# Side-chain substitutions in a minibinder against a DUF4259 protein

A lone tryptophan stands out at this site on the DUF4259 domain-containing protein from Planctomycetia. It sits in the target's N-terminal loop, at a surface rich in aspartate and glutamate that also carries a small hydrophobic patch.

Target sequence: MGYWGVKSYEEDDADFALDAGFERVHGAVYLQLMDDRDPTPLEEVQRRLADRRTLAAALNALANEFQGRPLEEYDDDQRISYCGVVVRHVECGVVPPRAVRDRALRWLQEETVEWDDPAARRRRLAWEIELLRRTAVVEIEEDTAPLPDADAPASESSRRE

Starting binder, 81 residues: GLEDLLEYLTPEEAEAIRFVMERPGIEYRQERVRRVLRDYARYQRGEVDPDSFEGRAIRIKNRRLIEKALYKLAEWLARNQ

Co-folded model of the target and the binder:
């Protein structure tokens, strides 16, 4: 497993997807903040730039990485990556679509993956579940799964509600 | 091959990359790693403006890849020491 911590997004695929989503949506702004010659801390960059567009772009990047596998067929590790992207965006104050939040919450509640530090994961998992339970949601039509080849969202008429 | 892509890394960095690339069942990760390292080699050969968009992206992606690979190797060593 490519995990380095107990948070759902502290693993290779979620980290890749977050990076891809932020770069896709914010481009130059993201790369300037992340520049290794004068870096803003990653957690702060994500907090500043996360929005519904980065959530959608990151979930799409995961879907592409998993070669378009249907959401219903995600294995346990792929489910954790999905949940990590959602959890991180909610931590940053993004209000997720209901279907996206409900799926992530269910998959966290159903987790059976063995971890190197099971006690620490169980504590973090409980916190992530409560975070997703208490977050507000947006009512939109994205209940059908991430789009493997979605166009970039435009203004108001393209919002995910 | 992979060894050509490791030329511009330190020996410690190259060891960490070999470690993560030898893990079974991560073929899509291997293509991602090769792409990052190929671009970094271009950067190190001076084929990319270091202050351009592309140059910044190459450095950032390489740094993050190496940091994660080193962390995974160190974690494995700690568990198997």
């Amino acid at each position: 497993m490519g995990y380095w911590g107990v948070k759902s997004y502290e693993e290779d695929d979620a980290d890749f997807a977050l990076d891809a989503g932020f770069e896709r949506v914010h481009g130059a702004v993201y790369l300037q903040l992340m520049d290794d010659r004068d870096p803003t801390p990653l957690e702060e960059v994500q907090r500043r730039l996360a929005d519904r567009r980065t959530l959608a772009a990151a979930l799409n990047a995961l879907a592409n990485e998993f070669q378009g596998r249907p959401l219903e067929e995600y294995d346990d590790d792929q489910r954790i990556s999905y949940c990590g992207v959602v959890v991180r965006h909610v931590e940053c104050g993004v209000v997720p679509p209901r279907a996206v939040r409900d799926r992530a919450l269910r998959w966290l509640q159903e987790e059976t993956v063995e971890w190197d530090d099971p006690a620490a994961r169980r504590r973090r998992l409980a916190w992530e579940i409560e975070l997703l339970r208490r977050t507000a949601v947006v009512e939109i039509e994205e209940d059908t799964a991430p789009l493997p080849d979605a166009d970039a969202p435009a203004s108001e008429s393209s919002r995910r509600e | 091959g992979l060894e050509d892509l490791l030329e511009y890394l330190t020996p410690e960095e190259a060891e960490a990359i070999r470690f993560v690339m030898e893990r079974p069942g991560i073929e899509y990760r291997q293509e991602r790693v090769r792409r990052v390292l190929r671009d970094y080699a271009r950067y190190q050969r001076g084929e990319v403006d270091p202050d351009s968009f592309e140059g910044r992206a190459i450095r950032i992606k390489n740094r993050r890849l190496i940091e994660k690979a080193l962390y995974k190797l160190a974690e494995w060593l700690a568990r198997n020491q």

All structures and effects described here are computed predictions, plausible but unverified by measurement. Each variant is compared with its parent, the best design up to that point, and every substitution is in the binder.

## 1. R29A

Predicted binding verdict for R29A: worsened. In the parent, R29 on helix 3 forms a salt bridge with target D13. Alanine has neither the charge nor the reach to do so, which may explain why the variant cannot be placed reliably on the target.

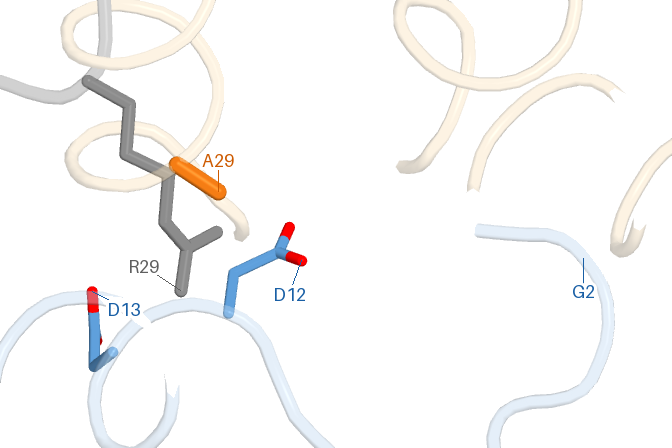
R29A beside target G2, D12 and D13, with the old side chain gray, the new one orange and target residues blue. Throughout, dashed lines are the polar contacts of just the one model drawn; the discussion ignores those that don't recur across predictions.

## 2. I60E/R63Y

I60E/R63Y — computed call: far worse. On helix 4, the parent's I60 rests against target L31, M34 and D35, while R63 lies against target D36. The variant has no dependable binding pose. Glutamate probably suits the partly hydrophobic, partly acidic surroundings poorly, but this pair cannot apportion the blame.

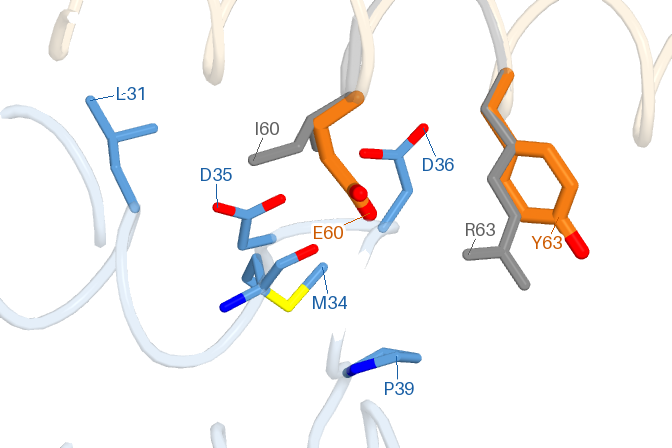
I60E/R63Y laid onto the parent's pose, near target L31, M34, D35 and D36.

## 3. R29K

Variant R29K has a predicted affinity about matching the parent's. Lysine keeps the salt bridge to target D13. Taken with the alanine result, this suggests that position 29 needs a positive charge more than it needs arginine's particular shape. The parent is retained.

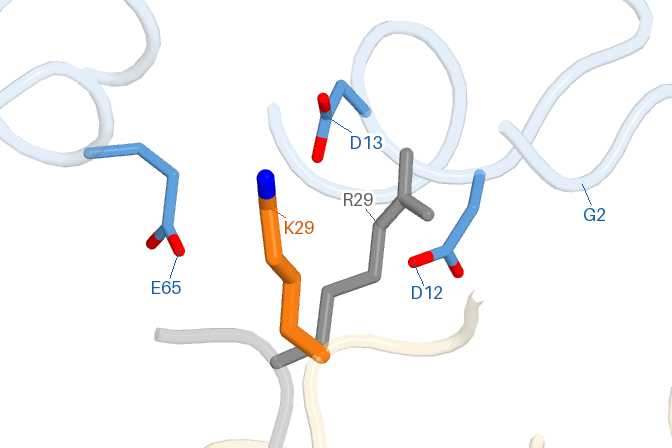
R29K with target D12, D13 and E65.

## 4. K61R

Predicted binding verdict for K61R: steady. Either side chain reaches from helix 4 to form salt bridges with target D19 and E23, so the exchange appears conservative. Binder V20 gains a contact with target M1 without evident benefit, and the substitution is not kept.

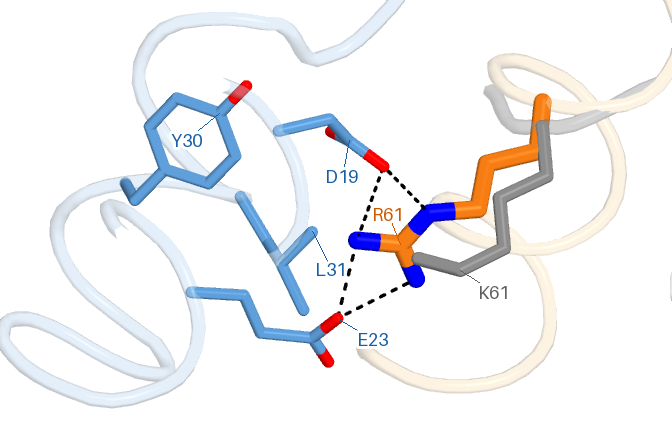
K61R with target D19 and E23.

## 5. F53L/R79K

F53L/R79K — modelled call: better. Early in helix 4, leucine keeps phenylalanine's contacts with target A28 and L31 but leaves G27. At the far end, lysine preserves the salt bridge to target D116 without arginine's packing. Binder Y71 also loses its hydrogen bond to the backbone of target W4.

These losses do not explain the gain, and neither substitution is tested alone. Both pass into the new parent.

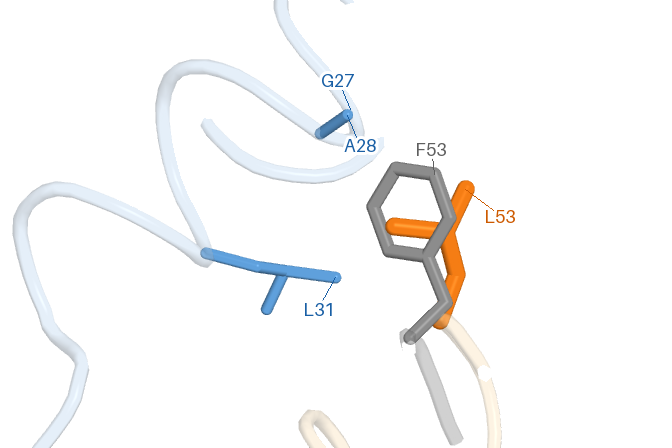
F53L with target G27, A28 and L31.

## 6. R63Y

Variant R63Y has a predicted affinity far below the parent's. Arginine lies against target D36, whereas tyrosine finds no lasting contact. A positive side chain probably complements this acidic loop even without a salt bridge. R63Y is thus damaging alone, which leaves the cost of I60E in variant 2 unresolved.

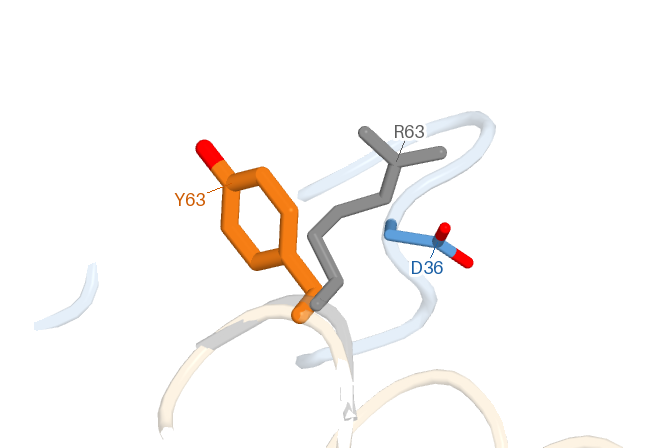
R63Y with target D36.

## 7. R32W

Predicted binding verdict for R32W: greatly worsened. From helix 3, R32 pairs with target D13 and E65 and leans on F16. Tryptophan could in principle pack against an aromatic ring, but it cannot balance the neighbouring carboxylates. Lost charge and added bulk are likely reasons that no convincing complex emerges.

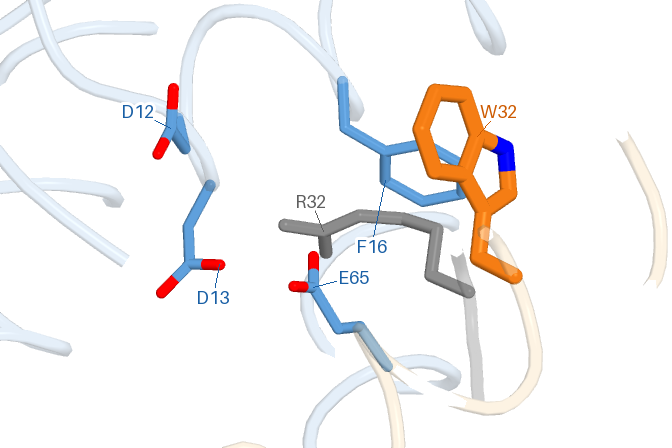
R32W with target D12, D13, F16 and E65.

## 8. K61N

K61N — computed call: far worse. In this parent, K61 forms a salt bridge with target E23; with asparagine, the binder's placement becomes uncertain. Since arginine is tolerated here and a short, neutral amide is not, the position seems to require a long, positive side chain.

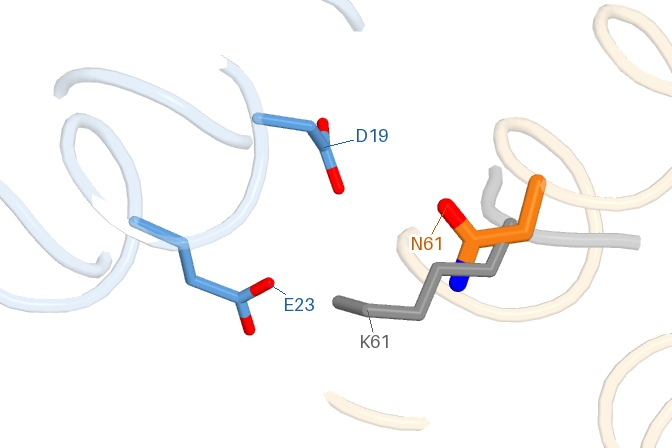
K61N with target D19 and E23.

## 9. V20F

Variant V20F has an expected affinity close to the parent's. Valine on helix 2 nestles against target M1, while phenylalanine only grazes target D12. The position appears peripheral, with room for a larger group but no reward for it. Valine stays.

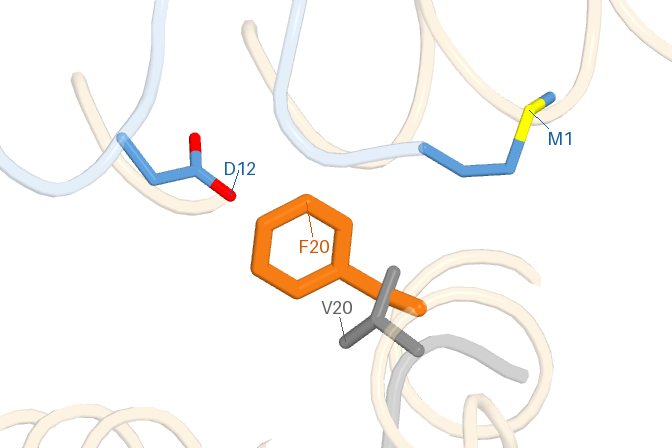
V20F with target M1 and D12.

## 10. R32E/I60P

Predicted binding verdict for R32E/I60P: greatly worsened. The parent's R32 engages target D13, E65 and F16, and its I60 covers target L31 and M34. The variant yields no trustworthy pose. Glutamate would face like charges, while proline removes a backbone hydrogen-bond donor within helix 4 and may distort it. Either could account for the loss.

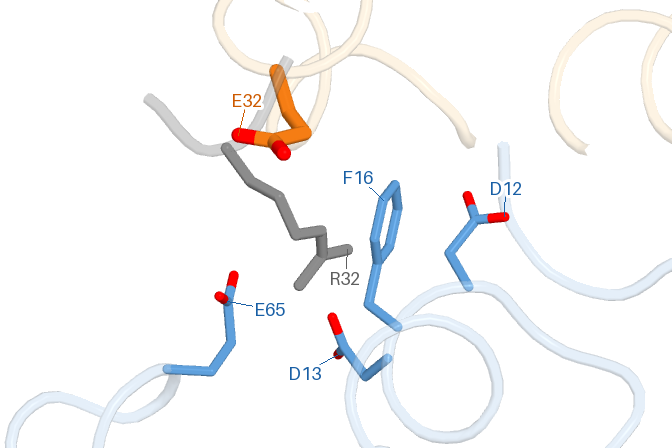
R32E with target D12, D13, F16 and E65.

## 11. K72S

K72S — modelled call: better. The parent's K72, on helix 4, donates hydrogen bonds to the backbone of target M1 and Y3 and packs against M1. Serine merely brushes M1, while elsewhere binder D51 gains a salt bridge to target R37.

The smaller residue may let the binder settle more favorably, although the local contacts do not show why. A side chain can make hydrogen bonds and still be dispensable. K72S is carried forward.

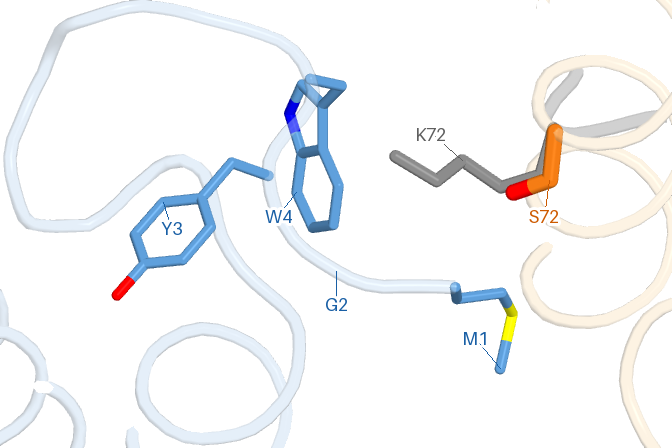
K72S with target M1, G2, Y3 and W4.

## 12. D51Q

Variant D51Q has a predicted affinity sharply reduced from the parent's. D51, in the loop before helix 4, pairs with target R37, a positive residue on this acidic surface. Glutamine holds no stable contact, and binder Y28 loses its hydrogen bond to target D13 and its packing against D13 and F66. The charge pair may therefore help position the whole binder.

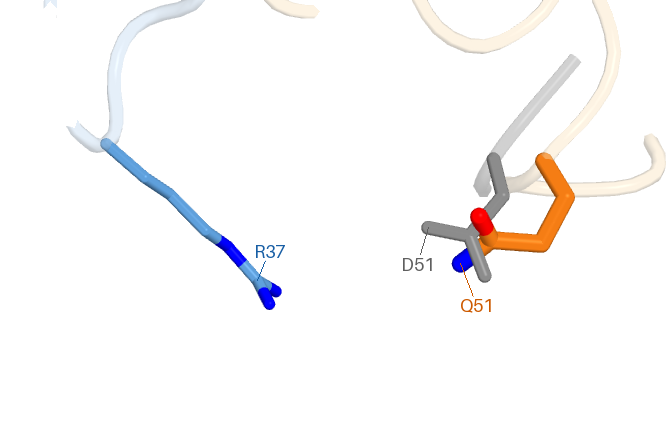
D51Q with target R37.

## 13. L65A/A69R

Predicted binding verdict for L65A/A69R: greatly worsened. On helix 4, alanine at 65 gives up leucine's packing against target M1. Position 69, which only skimmed M1, now forms a salt bridge with target D12. However, binder K68 loses its own bridge to D12, and binder Y28 no longer packs against target D13.

The new arginine may simply displace an existing partner while hydrophobic contact is lost, but the separate effects are unknown.

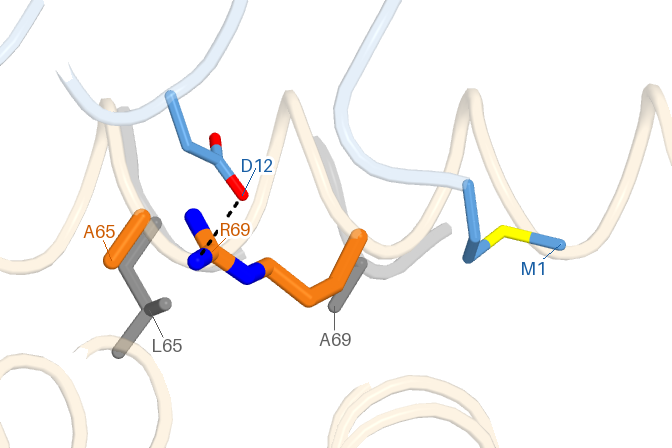
L65A/A69R with target M1 and D12.

## 14. R64A

R64A — computed call: far worse. From the middle of helix 4, R64 bridges to target D15 and D19. Alanine makes no persistent contact, and binder K68 again loses target D12. The likely cost is leaving this acidic cluster with too little countercharge.

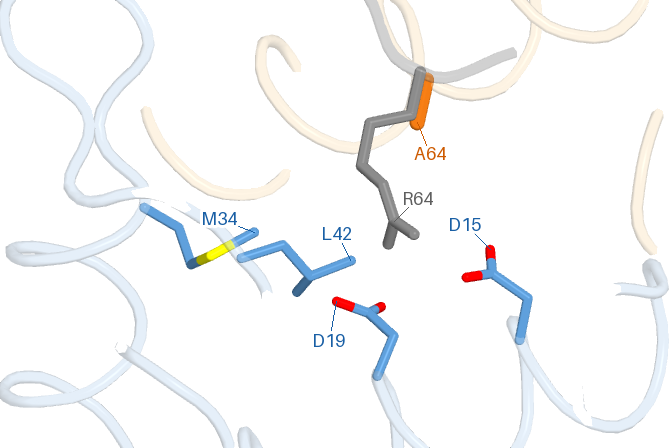
R64A with target D15, D19, M34 and L42.

## 15. R56I

Variant R56I has a predicted affinity above the parent's. Isoleucine on helix 4 surrenders arginine's salt bridge to target D35, but still packs against that residue and adds L31. Binder R59 gains packing against target D36, while binder Y28 loses packing against target D13 and binder R64 loses its bridge to target D19.

Covering the hydrophobic patch seems worth more here than the charge pair, perhaps because R59 also serves D35. R56I joins the parent.

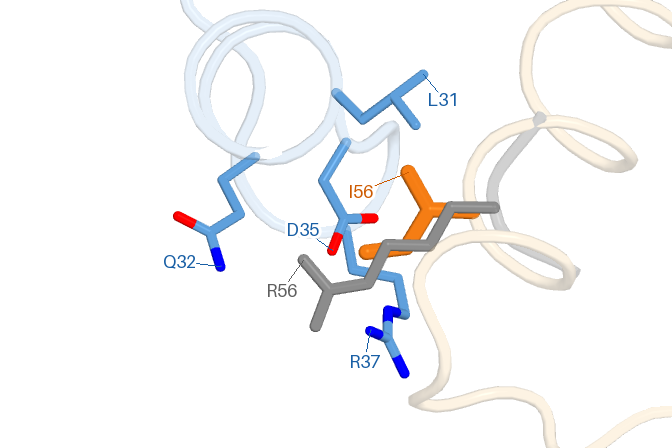
R56I with target L31, Q32, D35 and R37.

## 16. R59Q

Predicted binding verdict for R59Q: worsened. R59 on helix 4 forms salt bridges with target D35 and D36, despite lying against the like-charged R37. Glutamine scarcely reaches D36. Binder Y28 and R64 recover the contacts lost in variant 15, but binder R32 and K68 lose their bridges to target D12. Arginine's attraction to the aspartates apparently outweighs the nearby repulsion, and it stays.

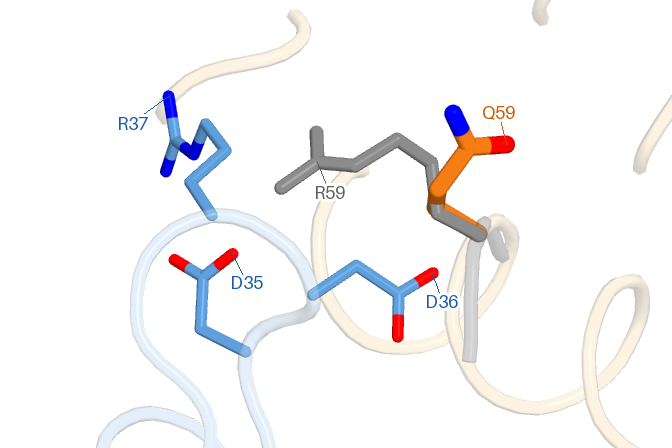
R59Q with target D35, D36 and R37.

## The resulting design

The best design is variant 15, which carries F53L/R56I/K72S/R79K. It is predicted to bind far better than the start, and its interface is modelled with confidence.

Final sequence: GLEDLLEYLTPEEAEAIRFVMERPGIEYRQERVRRVLRDYARYQRGEVDPDSLEGIAIRIKNRRLIEKALYSLAEWLAKNQ

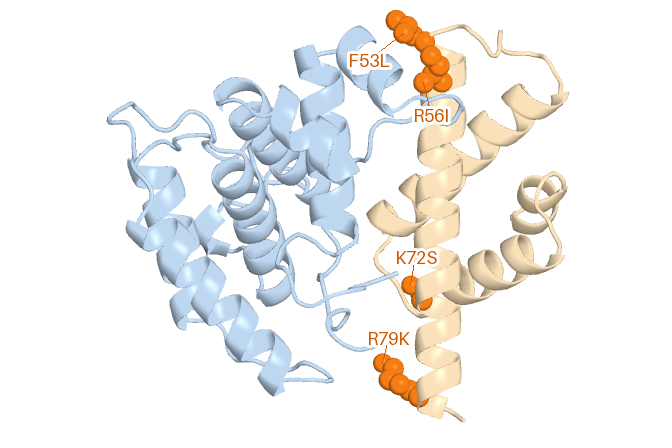
The whole final complex, with the target pale blue, the binder pale orange and side chains that differ from the start as orange spheres.

## What this target wants

The predictions favor long, positive side chains on binder helices 3 and 4. R29 and R32 meet the acidic cluster around target D13, K61 and R64 face the stretch from target D15 to E23, and R59 and R63 suit the loop around target D36. Lysine and arginine both serve at 29 and 61. Binder position 51 instead favors an acid, opposite target R37.

The target's patch at A28, L31 and M34 is matched by aliphatic binder residues at 53, 56, 57 and 60. Binder L65 and Y71 cover target M1 and W4 respectively, and Y28, K68 and K79 add polar contacts, though none of these five is tested alone. At 72, a small serine is preferred to lysine.

The predictions argue against neutralizing binder positions 29, 32, 51, 59, 61, 63 or 64. With less certainty, they also discourage glutamate at 32, glutamate or proline at 60, and trading away L65's packing for an arginine at 69 whose target aspartate already has a partner.